# Side-chain changes at an antibody interface with a DUF1905 protein

A tyrosine at the end of a strand, met by both antibody chains, was the landmark of the site studied here. It belongs to the target, a DUF1905 domain-containing protein from Mycobacteriaceae, and the binder was an antibody Fv. None of the designs was made or assayed, so all structures and binding effects are predictions.

Target sequence: MVTYRNPGPISFDAVIEKPDRPGAYVEFPFSSVELFGVRARVPVHVRFDDTVDYTGSLAPYGGRHILGVRKEIQDTLGKSHGDTVHVELSLDTDRAEVAED

Starting design: VH: QVQLVQSGAEVKKPGASVKVSCKASGYTITFDTMNWVRQAPGQGLEWMGWIIIELDIIDYAQKVQGRVTMTADTSTSTAYMDLRSLRSDDTAVYYCARINTGTSYGKMDVWGQGTTVTVSS VL: DIVMTQTPLSLSVTPGQPASISCKSSQSVKSSYGVIFLYWYLQKPGQPPQLLIYEASNRESGVPDRFSGSGSGTDFTLKISRVEAEDVGIYYCMQGYKPPITFGQGTKVEIK

Here is the predicted structure of the unmutated complex.
Amino acid sequence: MVTYRNPGPISFDAVIEKPDRPGAYVEFPFSSVELFGVRARVPVHVRFDDTVDYTGSLAPYGGRHILGVRKEIQDTLGKSHGDTVHVELSLDTDRAEVAED
Amino acid sequence: QVQLVQSGAEVKKPGASVKVSCKASGYTITFDTMNWVRQAPGQGLEWMGWIIIELDIIDYAQKVQGRVTMTADTSTSTAYMDLRSLRSDDTAVYYCARINTGTSYGKMDVWGQGTTVTVSS
Amino acid sequence: DIVMTQTPLSLSVTPGQPASISCKSSQSVKSSYGVIFLYWYLQKPGQPPQLLIYEASNRESGVPDRFSGSGSGTDFTLKISRVEAEDVGIYYCMQGYKPPITFGQGTKVEIK
Repeated sequence: MVTYRNPGPISFDAVIEKPDRPGAYVEFPFSSVELFGVRARVPVHVRFDDTVDYTGSLAPYGGRHILGVRKEIQDTLGKSHGDTVHVELSLDTDRAEVAED
Repeated sequence: QVQLVQSGAEVKKPGASVKVSCKASGYTITFDTMNWVRQAPGQGLEWMGWIIIELDIIDYAQKVQGRVTMTADTSTSTAYMDLRSLRSDDTAVYYCARINTGTSYGKMDVWGQGTTVTVSS
Repeated sequence: DIVMTQTPLSLSVTPGQPASISCKSSQSVKSSYGVIFLYWYLQKPGQPPQLLIYEASNRESGVPDRFSGSGSGTDFTLKISRVEAEDVGIYYCMQGYKPPITFGQGTKVEIK
């Protein structure tokens, strides 16, 4: 069983990348290992541009983590590859067991 | 027990297409990154691309960019690799190989048995 | 692209003797948080590759302790302390750090 450190809410701006398919992503600009203490995907709650909520995962992508920006989300935001989105993100404590400090 | 079971061998002519399936048994593939790796006769391993299934995000190797489509159907726990405009140098054994993103960053811990694709005129 | 270079490409070993395989990457495969995205696979005759070592030095479950991995930065080594007949096959290193994912050329290990 994987347990997580909970760093509290995190915010950042990021550029939407790689529109080969309907799925696109933003890169998580911080170390998921340092913040969440894990070497796997991280369950998260996300809010894009203060308007669109999404419950999903920070996923491993080689030596980095990424956050998907689904086609439906892109359409609602009116944004696509190359656009900047504001991200507010927190650990999903309903899916993630938090480690004792 | 976790297994990846691939579709059977294919013989194709140049210019045709092939679609290889990779079905997971014992679990669902939603949180996998599924890799496709091929091996020409007597040659080493060549990565063709991957699909991050939860996000529907795909990277293709440059050599096959434009000719390959990777998809997944989580309701049947099956991943697919469709290679078009086949050439004789596409003759290879094609493997699917998973990365379980719930437990690891990048180890390909389960491989399919391989699908032999032969392209000859 | 990160190029993975294995040496030797072929190795003939007397049963019970050690074997050592080198893998060099053209750039670092270590993340900023210390994880080394270096993996070793064995492909036995007629079989798909099977994972032996992950993150440079960790044995996958079920892999005998005669297999060990080491290295950091760009220089990595797989060692087999006592080669057995079942160890015959082609060994590949792989980097998982940055797409495109790349493999070494393979090292064929045979019993002489």

Residues are numbered sequentially along each chain, not by an antibody scheme. At the start, the target's tyrosine, Tyr61, lay among heavy-chain Trp50, Ile52 and Asp59 and light-chain Pro99. Elsewhere, CDR-H2 lay across target Ser57, Ala59, Ile66 and Gly68, CDR-H1 and CDR-H3 met target Arg41, and the light chain covered target Gly62 and Gly63. Each variant was built on and compared with the best design so far, called the working design.

## 1. Heavy-chain I52F/light-chain F37Q

Computed binding went down with heavy-chain I52F/light-chain F37Q. Phe52 in CDR-H2 rested against target Tyr61, as isoleucine had. In CDR-L1, however, Gln37 found no steady partner where phenylalanine had covered target Gly62 and Gly63, and light-chain Tyr97 lost its backbone hydrogen bond to Gly63. A flat ring may suit exposed glycine backbone better than a flexible amide does, although the two changes were not separated.

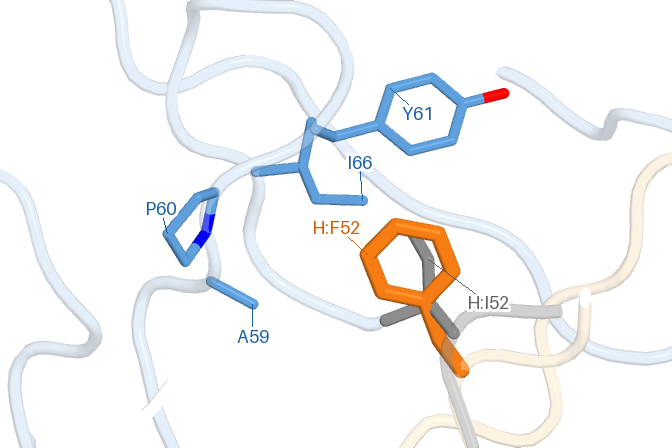
Heavy-chain I52F, with the old side chain in gray, the new one in orange, and target Ala59, Pro60, Tyr61 and Ile66 in blue. Here and below, any dashes link polar atoms that lie close in one sampled model; only those that persist from model to model count as bonds in the text.

## 2. Heavy-chain F31Y/D59Q

Heavy-chain F31Y/D59Q sent computed binding down. Tyr31 in CDR-H1 preserved the ring contact with target Arg41. Gln59 in CDR-H2 still hydrogen-bonded to target Tyr61, but lacked the aspartate's packing against that residue and its salt bridge to target Lys18. Loss of the negative charge was a plausible cause.

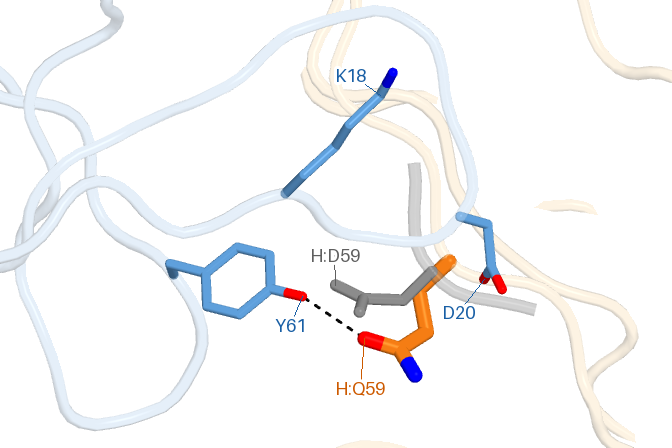
Heavy-chain D59Q beside target Lys18, Asp20 and Tyr61.

## 3. Heavy-chain L55H/light-chain Y97L

With heavy-chain L55H/light-chain Y97L, computed binding went up, and both changes entered the working design. Leu55 in CDR-H2 had made nonpolar contacts with target Ala59, Ile66 and Gly68. Histidine instead lay against Tyr54, Leu67 and Gly68 and hydrogen-bonded to the backbone of Ser57 and Gly68. Its neighbour, heavy-chain Glu54, gained hydrogen bonds to target Tyr54 and the Ser57 backbone.

In CDR-L3, Leu97 touched target Gly62 and gave up the tyrosine's contacts with Gly63. The new polar network seemed the likelier source of the gain, since an imidazole can both pack and satisfy backbone groups, but this variant could not apportion the credit.

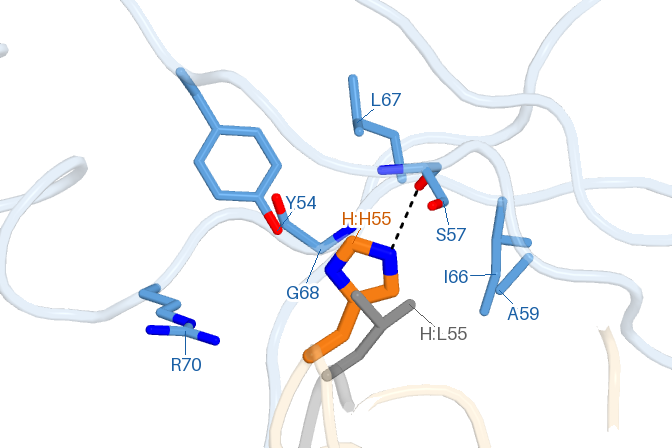
Heavy-chain L55H among target Tyr54, Ser57, Ala59, Ile66, Leu67 and Gly68.

## 4. Heavy-chain F31Y

On its own, heavy-chain F31Y left computed binding about level and was not retained. The ring stayed against target Arg41, while the added hydroxyl hydrogen-bonded to target Arg95. Such a bond may do little more than replace bonds to water. The result also pointed to D59Q as the more probable liability in variant 2.

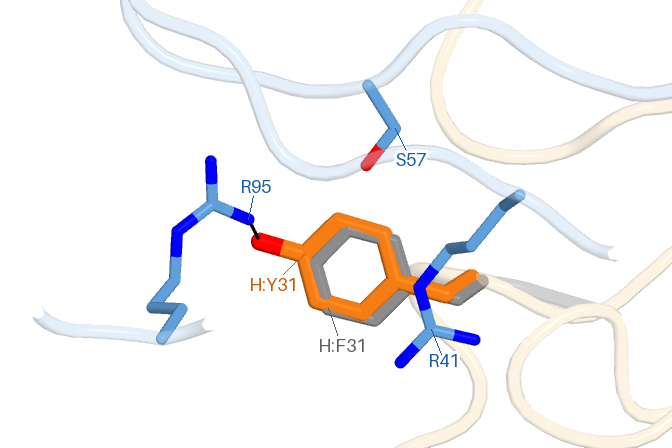
Heavy-chain F31Y with target Arg41, Ser57 and Arg95.

## 5. Heavy-chain G102Y/light-chain V35Y

The pair heavy-chain G102Y/light-chain V35Y brought computed binding down. Gly102 in CDR-H3 had only grazed target Val2, Ala40 and Arg41, whereas tyrosine pressed against Arg41. That arginine also gained a salt bridge with heavy-chain Glu54 and a hydrogen bond to the backbone of heavy-chain Phe31. In CDR-L1, Tyr35 contacted target Arg39, as valine had. These contacts did not explain the decline, though either bulky ring may have been hard to accommodate.

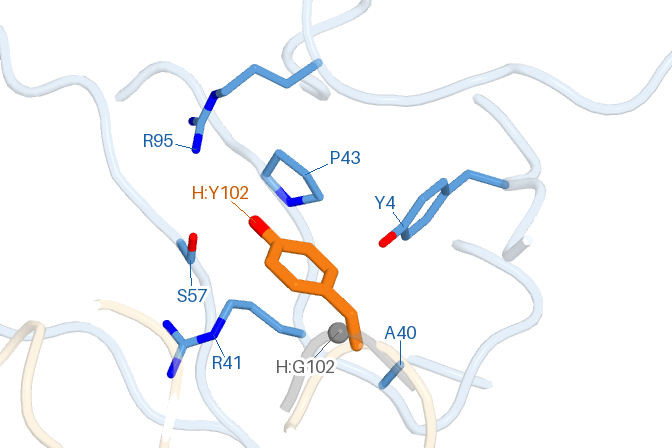
Heavy-chain G102Y near target Tyr4, Ala40, Arg41 and Pro43.

## 6. Heavy-chain H55M

Computed binding went down after the single change heavy-chain H55M. Methionine returned to the leucine's former partners, target Ala59, Ile66 and Gly68, and the histidine's hydrogen bonds to the target backbone disappeared. Heavy-chain Glu54 also lost the contacts it had gained in variant 3. Histidine thus appeared to organize a polar patch in a way that hydrophobic bulk could not.

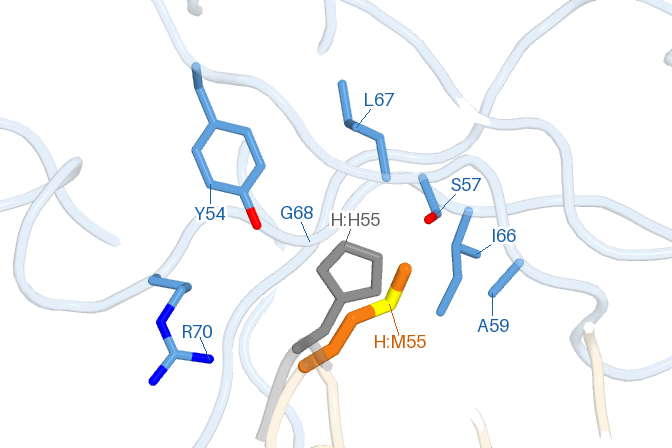
Heavy-chain H55M among target Tyr54, Ser57, Ala59, Ile66 and Gly68.

## 7. Heavy-chain T101L/Y105I

Heavy-chain T101L/Y105I made no appreciable difference to computed binding, and the working design stood. Both positions lie in CDR-H3. Leu101 kept the backbone hydrogen bond with target Arg41 and the packing against Arg41 and Pro60, while Ile105 still lay on target Arg39 and Pro60. The side-chain hydrogen bonds to the two arginines were lost, suggesting that packing and backbone pairing mattered more here than the hydroxyl groups.

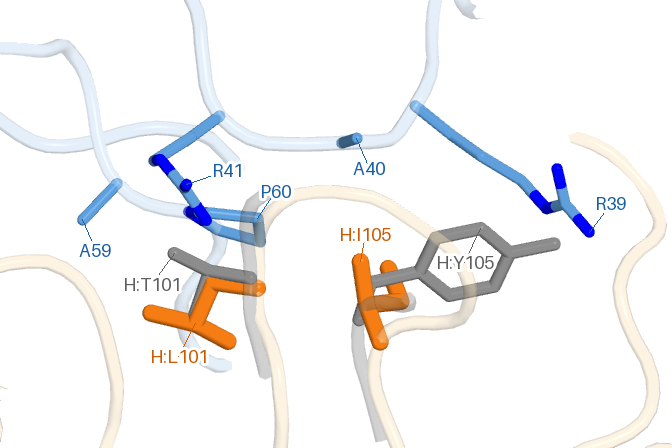
Heavy-chain T101L/Y105I with target Arg39, Ala40, Arg41 and Pro60.

## 8. Heavy-chain W50D

When heavy-chain W50D was introduced, computed binding went down. Tryptophan at this CDR-H2 position had rested against target Tyr61. Aspartate remained in contact and even added a hydrogen bond to it, but that probably could not repay the loss of a broad aromatic surface and the cost of partly burying a charge.

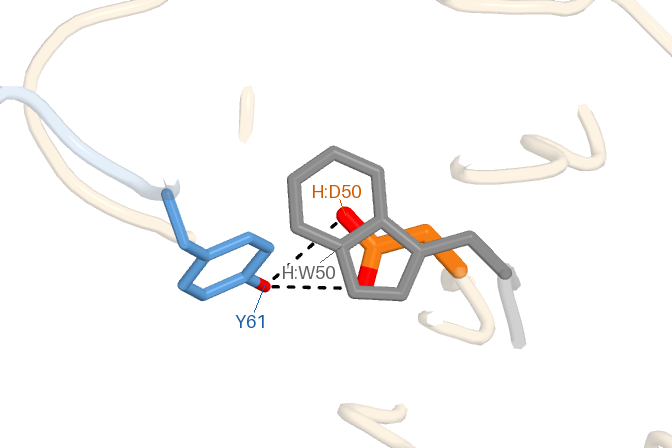
Heavy-chain W50D next to target Tyr61.

## 9. Heavy-chain D56F/D59Y

Heavy-chain D56F/D59Y moved computed binding down. In the working design, Asp56 in CDR-H2 only brushed target Pro22 and Gly23, and phenylalanine made firmer contact with Pro22. Tyr59 leaned on target Arg21 but forfeited the aspartate's hydrogen bond to Tyr61. The added packing may not have compensated for that bond, although either ring could have been responsible.

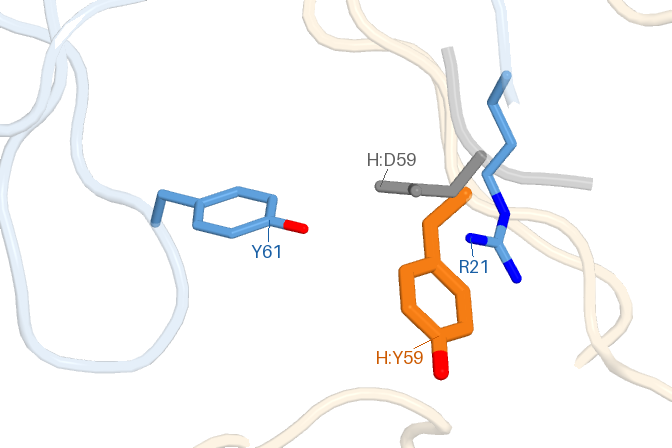
Heavy-chain D59Y with target Arg21 and Tyr61.

## 10. Heavy-chain F31G/G102Q

Computed binding held roughly steady with heavy-chain F31G/G102Q, and neither change was kept. Without its ring, position 31 scarcely reached target Arg41, and Gln102, like glycine, made only glancing contacts around that residue. Heavy-chain Thr103 gained contact with target Val2, as did light-chain Phe37 with target Gly62. The ring at 31 therefore seemed dispensable, unless these gains concealed its loss.

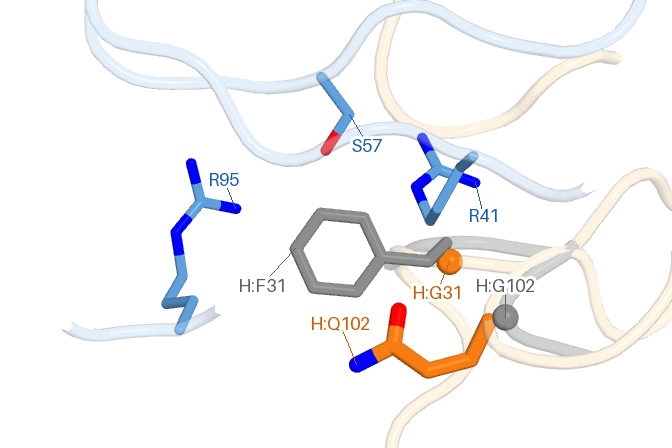
Heavy-chain F31G/G102Q near target Arg41, Ser57 and Arg95.

## 11. Heavy-chain H55L/G102Q

In the heavy-chain H55L/G102Q variant, computed binding went down. Leu55 settled back on target Ala59, Ile66 and Gly68, and the hydrogen bonds that had arrived with histidine were lost, including those from heavy-chain Glu54. Gln102 again hardly engaged the target. The close parallel with methionine in variant 6 made removal of the histidine the probable cause.

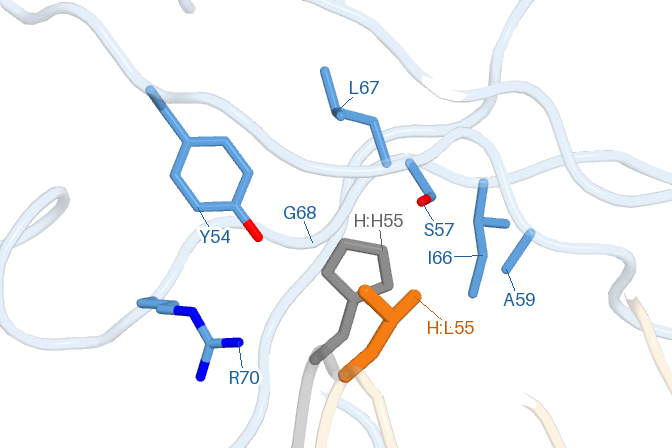
Heavy-chain H55L among target Tyr54, Ser57, Ala59, Ile66 and Gly68.

## 12. Heavy-chain F31Y/G102E

Heavy-chain F31Y/G102E took computed binding up, and both changes were carried forward. Where glycine had offered almost nothing, Glu102 lay along target Arg41 and formed a salt bridge with it. Tyr31 again hydrogen-bonded to target Arg95, and heavy-chain Thr103 reached target Val2, while heavy-chain Thr101 lost its packing against Arg41. Because F31Y alone had been neutral, the gain most likely came from the new charge pair, perhaps with help from the tyrosine.

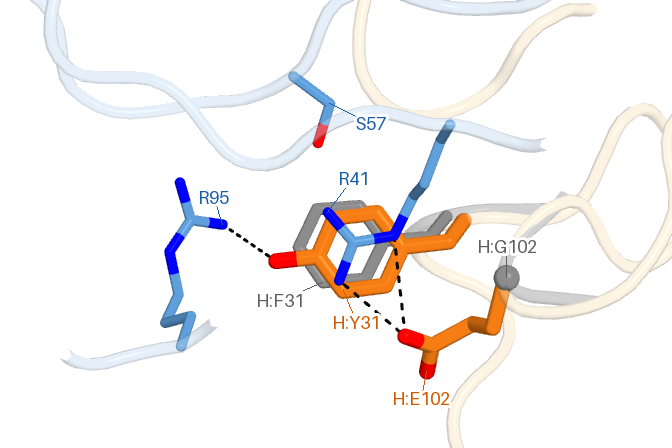
Heavy-chain F31Y/G102E with target Arg41, Ser57 and Arg95.

## 13. Heavy-chain E102Y

Computed binding went down sharply with heavy-chain E102Y. Tyrosine still lay against target Arg41 but could not form the salt bridge, and heavy-chain Thr103 lost touch with target Val2. New polar contacts to Arg41 from heavy-chain Tyr31, Glu54 and Thr101 did not make up the difference. This single change showed the value of glutamate over tyrosine, probably reflecting its charge and possibly also its slimmer shape.

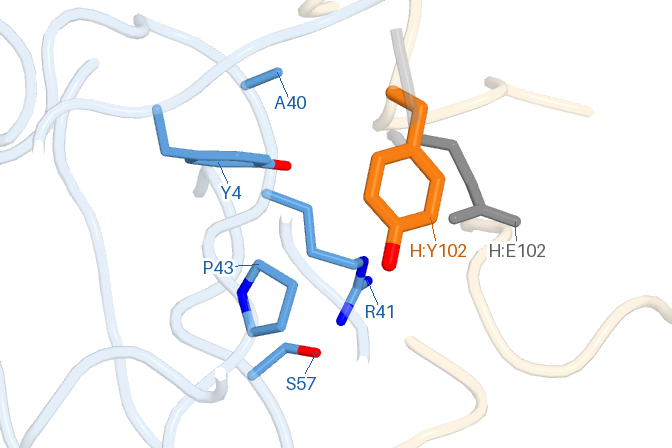
Heavy-chain E102Y near target Tyr4, Ala40, Arg41 and Pro43.

## 14. Heavy-chain D59I/E102Q

Heavy-chain D59I/E102Q drove computed binding far down. In the working design, Asp59 formed a salt bridge with target Arg21 and a hydrogen bond with Tyr61, whereas isoleucine offered only nonpolar contact with Pro19 and Tyr61. Gln102 stayed against target Arg41 without pairing with its charge. Hydrogen bonds from heavy-chain Tyr31 to target Arg95 and from heavy-chain Glu54 to target Tyr54 also vanished. Removing both acids from their arginine partners plausibly explained the large fall, though the share of each remained unknown.

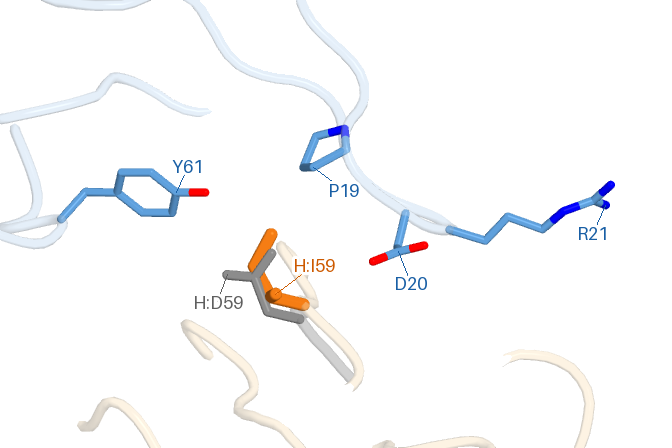
Heavy-chain D59I beside target Pro19, Asp20, Arg21 and Tyr61.

## 15. Heavy-chain D56G

With heavy-chain D56G, computed binding went up, and the change joined the working design. Aspartate had only skimmed target Pro22 and Gly23. Glycine did the same and came marginally within reach of Arg70, so the contacts did not account for the gain. Glycine may have eased the backbone geometry of CDR-H2 or removed a charge that lacked a steady partner.

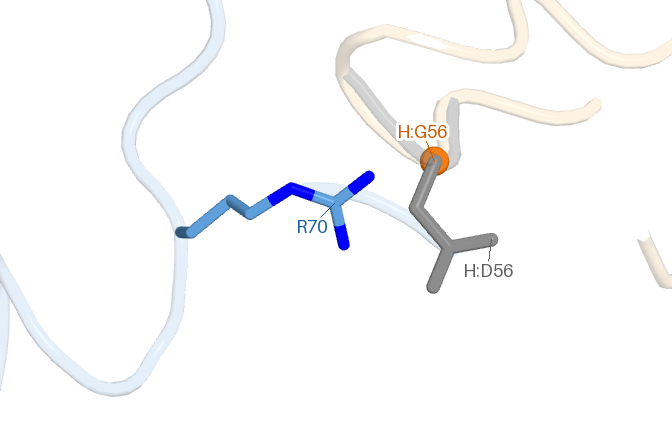
Heavy-chain D56G with target Arg70.

## 16. Light-chain S31T/F37T

Light-chain S31T/F37T pushed computed binding down. Within CDR-L1, Thr31 made closer contact with target Gly63 than serine had, but Thr37 lost the phenylalanine's hold on Gly62 and Gly63. Heavy-chain Tyr105 exchanged its packing against target Arg39 for hydrogen bonds to the backbone of Tyr61 and Gly62. As in variant 1, loss of the ring at 37 was a likely cause, but it was again accompanied by another change.

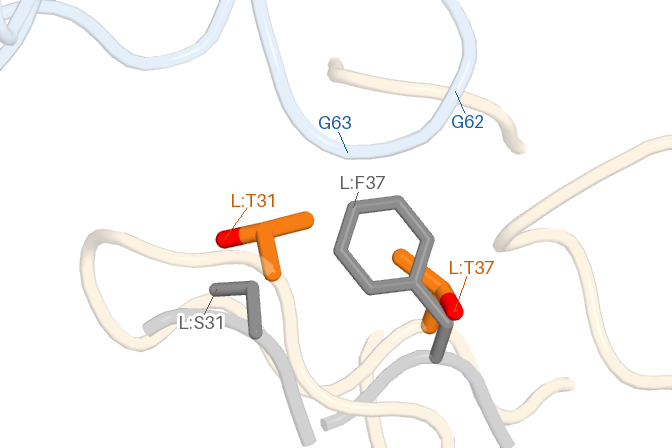
Light-chain S31T/F37T beside target Gly62 and Gly63.

## The final design and the preferences of the site

The best design was variant 15, which carried heavy-chain F31Y/L55H/D56G/G102E and light-chain Y97L. Its computed binding was far above that of the starting design, and its interface was predicted with confidence.

Final design: VH: QVQLVQSGAEVKKPGASVKVSCKASGYTITYDTMNWVRQAPGQGLEWMGWIIIEHGIIDYAQKVQGRVTMTADTSTSTAYMDLRSLRSDDTAVYYCARINTETSYGKMDVWGQGTTVTVSS VL: DIVMTQTPLSLSVTPGQPASISCKSSQSVKSSYGVIFLYWYLQKPGQPPQLLIYEASNRESGVPDRFSGSGSGTDFTLKISRVEAEDVGIYYCMQGLKPPITFGQGTKVEIK

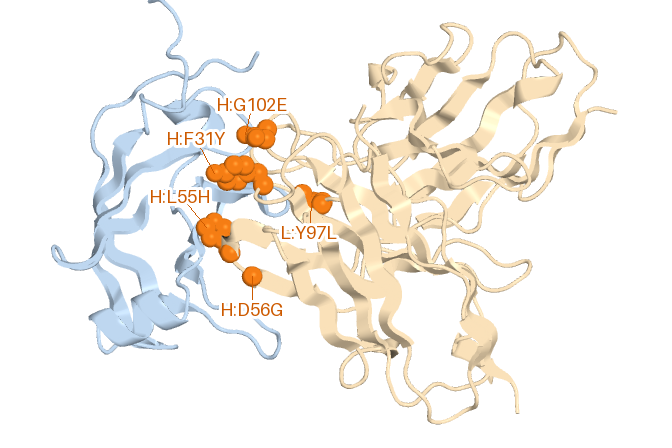
The whole final complex, with the target in pale blue, the binder in pale orange, and the side chains that differ from the start as orange spheres.

The predictions favored acids facing the target's loop arginines. The clearest case was glutamate at heavy-chain 102, opposite Arg41. Aspartate at heavy-chain 59, between target Arg21 and Tyr61, also appeared preferred, although it was only ever replaced alongside another change. On the target's strands, the predictions favored histidine at heavy-chain 55, bonding to the backbone of Ser57 and Gly68, and tryptophan at heavy-chain 50 against Tyr61. Glycine was preferred to aspartate at heavy-chain 56, and paired changes suggested keeping phenylalanine at light-chain 37 over target Gly62 and Gly63.

Heavy-chain positions 31, 101 and 105 seemed more tolerant, and the contribution of light-chain Leu97 was never isolated. The predictions argued against a purely hydrophobic side chain at heavy-chain 55, a bulky aromatic at 102, neutral replacements for the salt-bridging acids, and smaller polar residues in place of the rings at heavy-chain 50 and light-chain 37.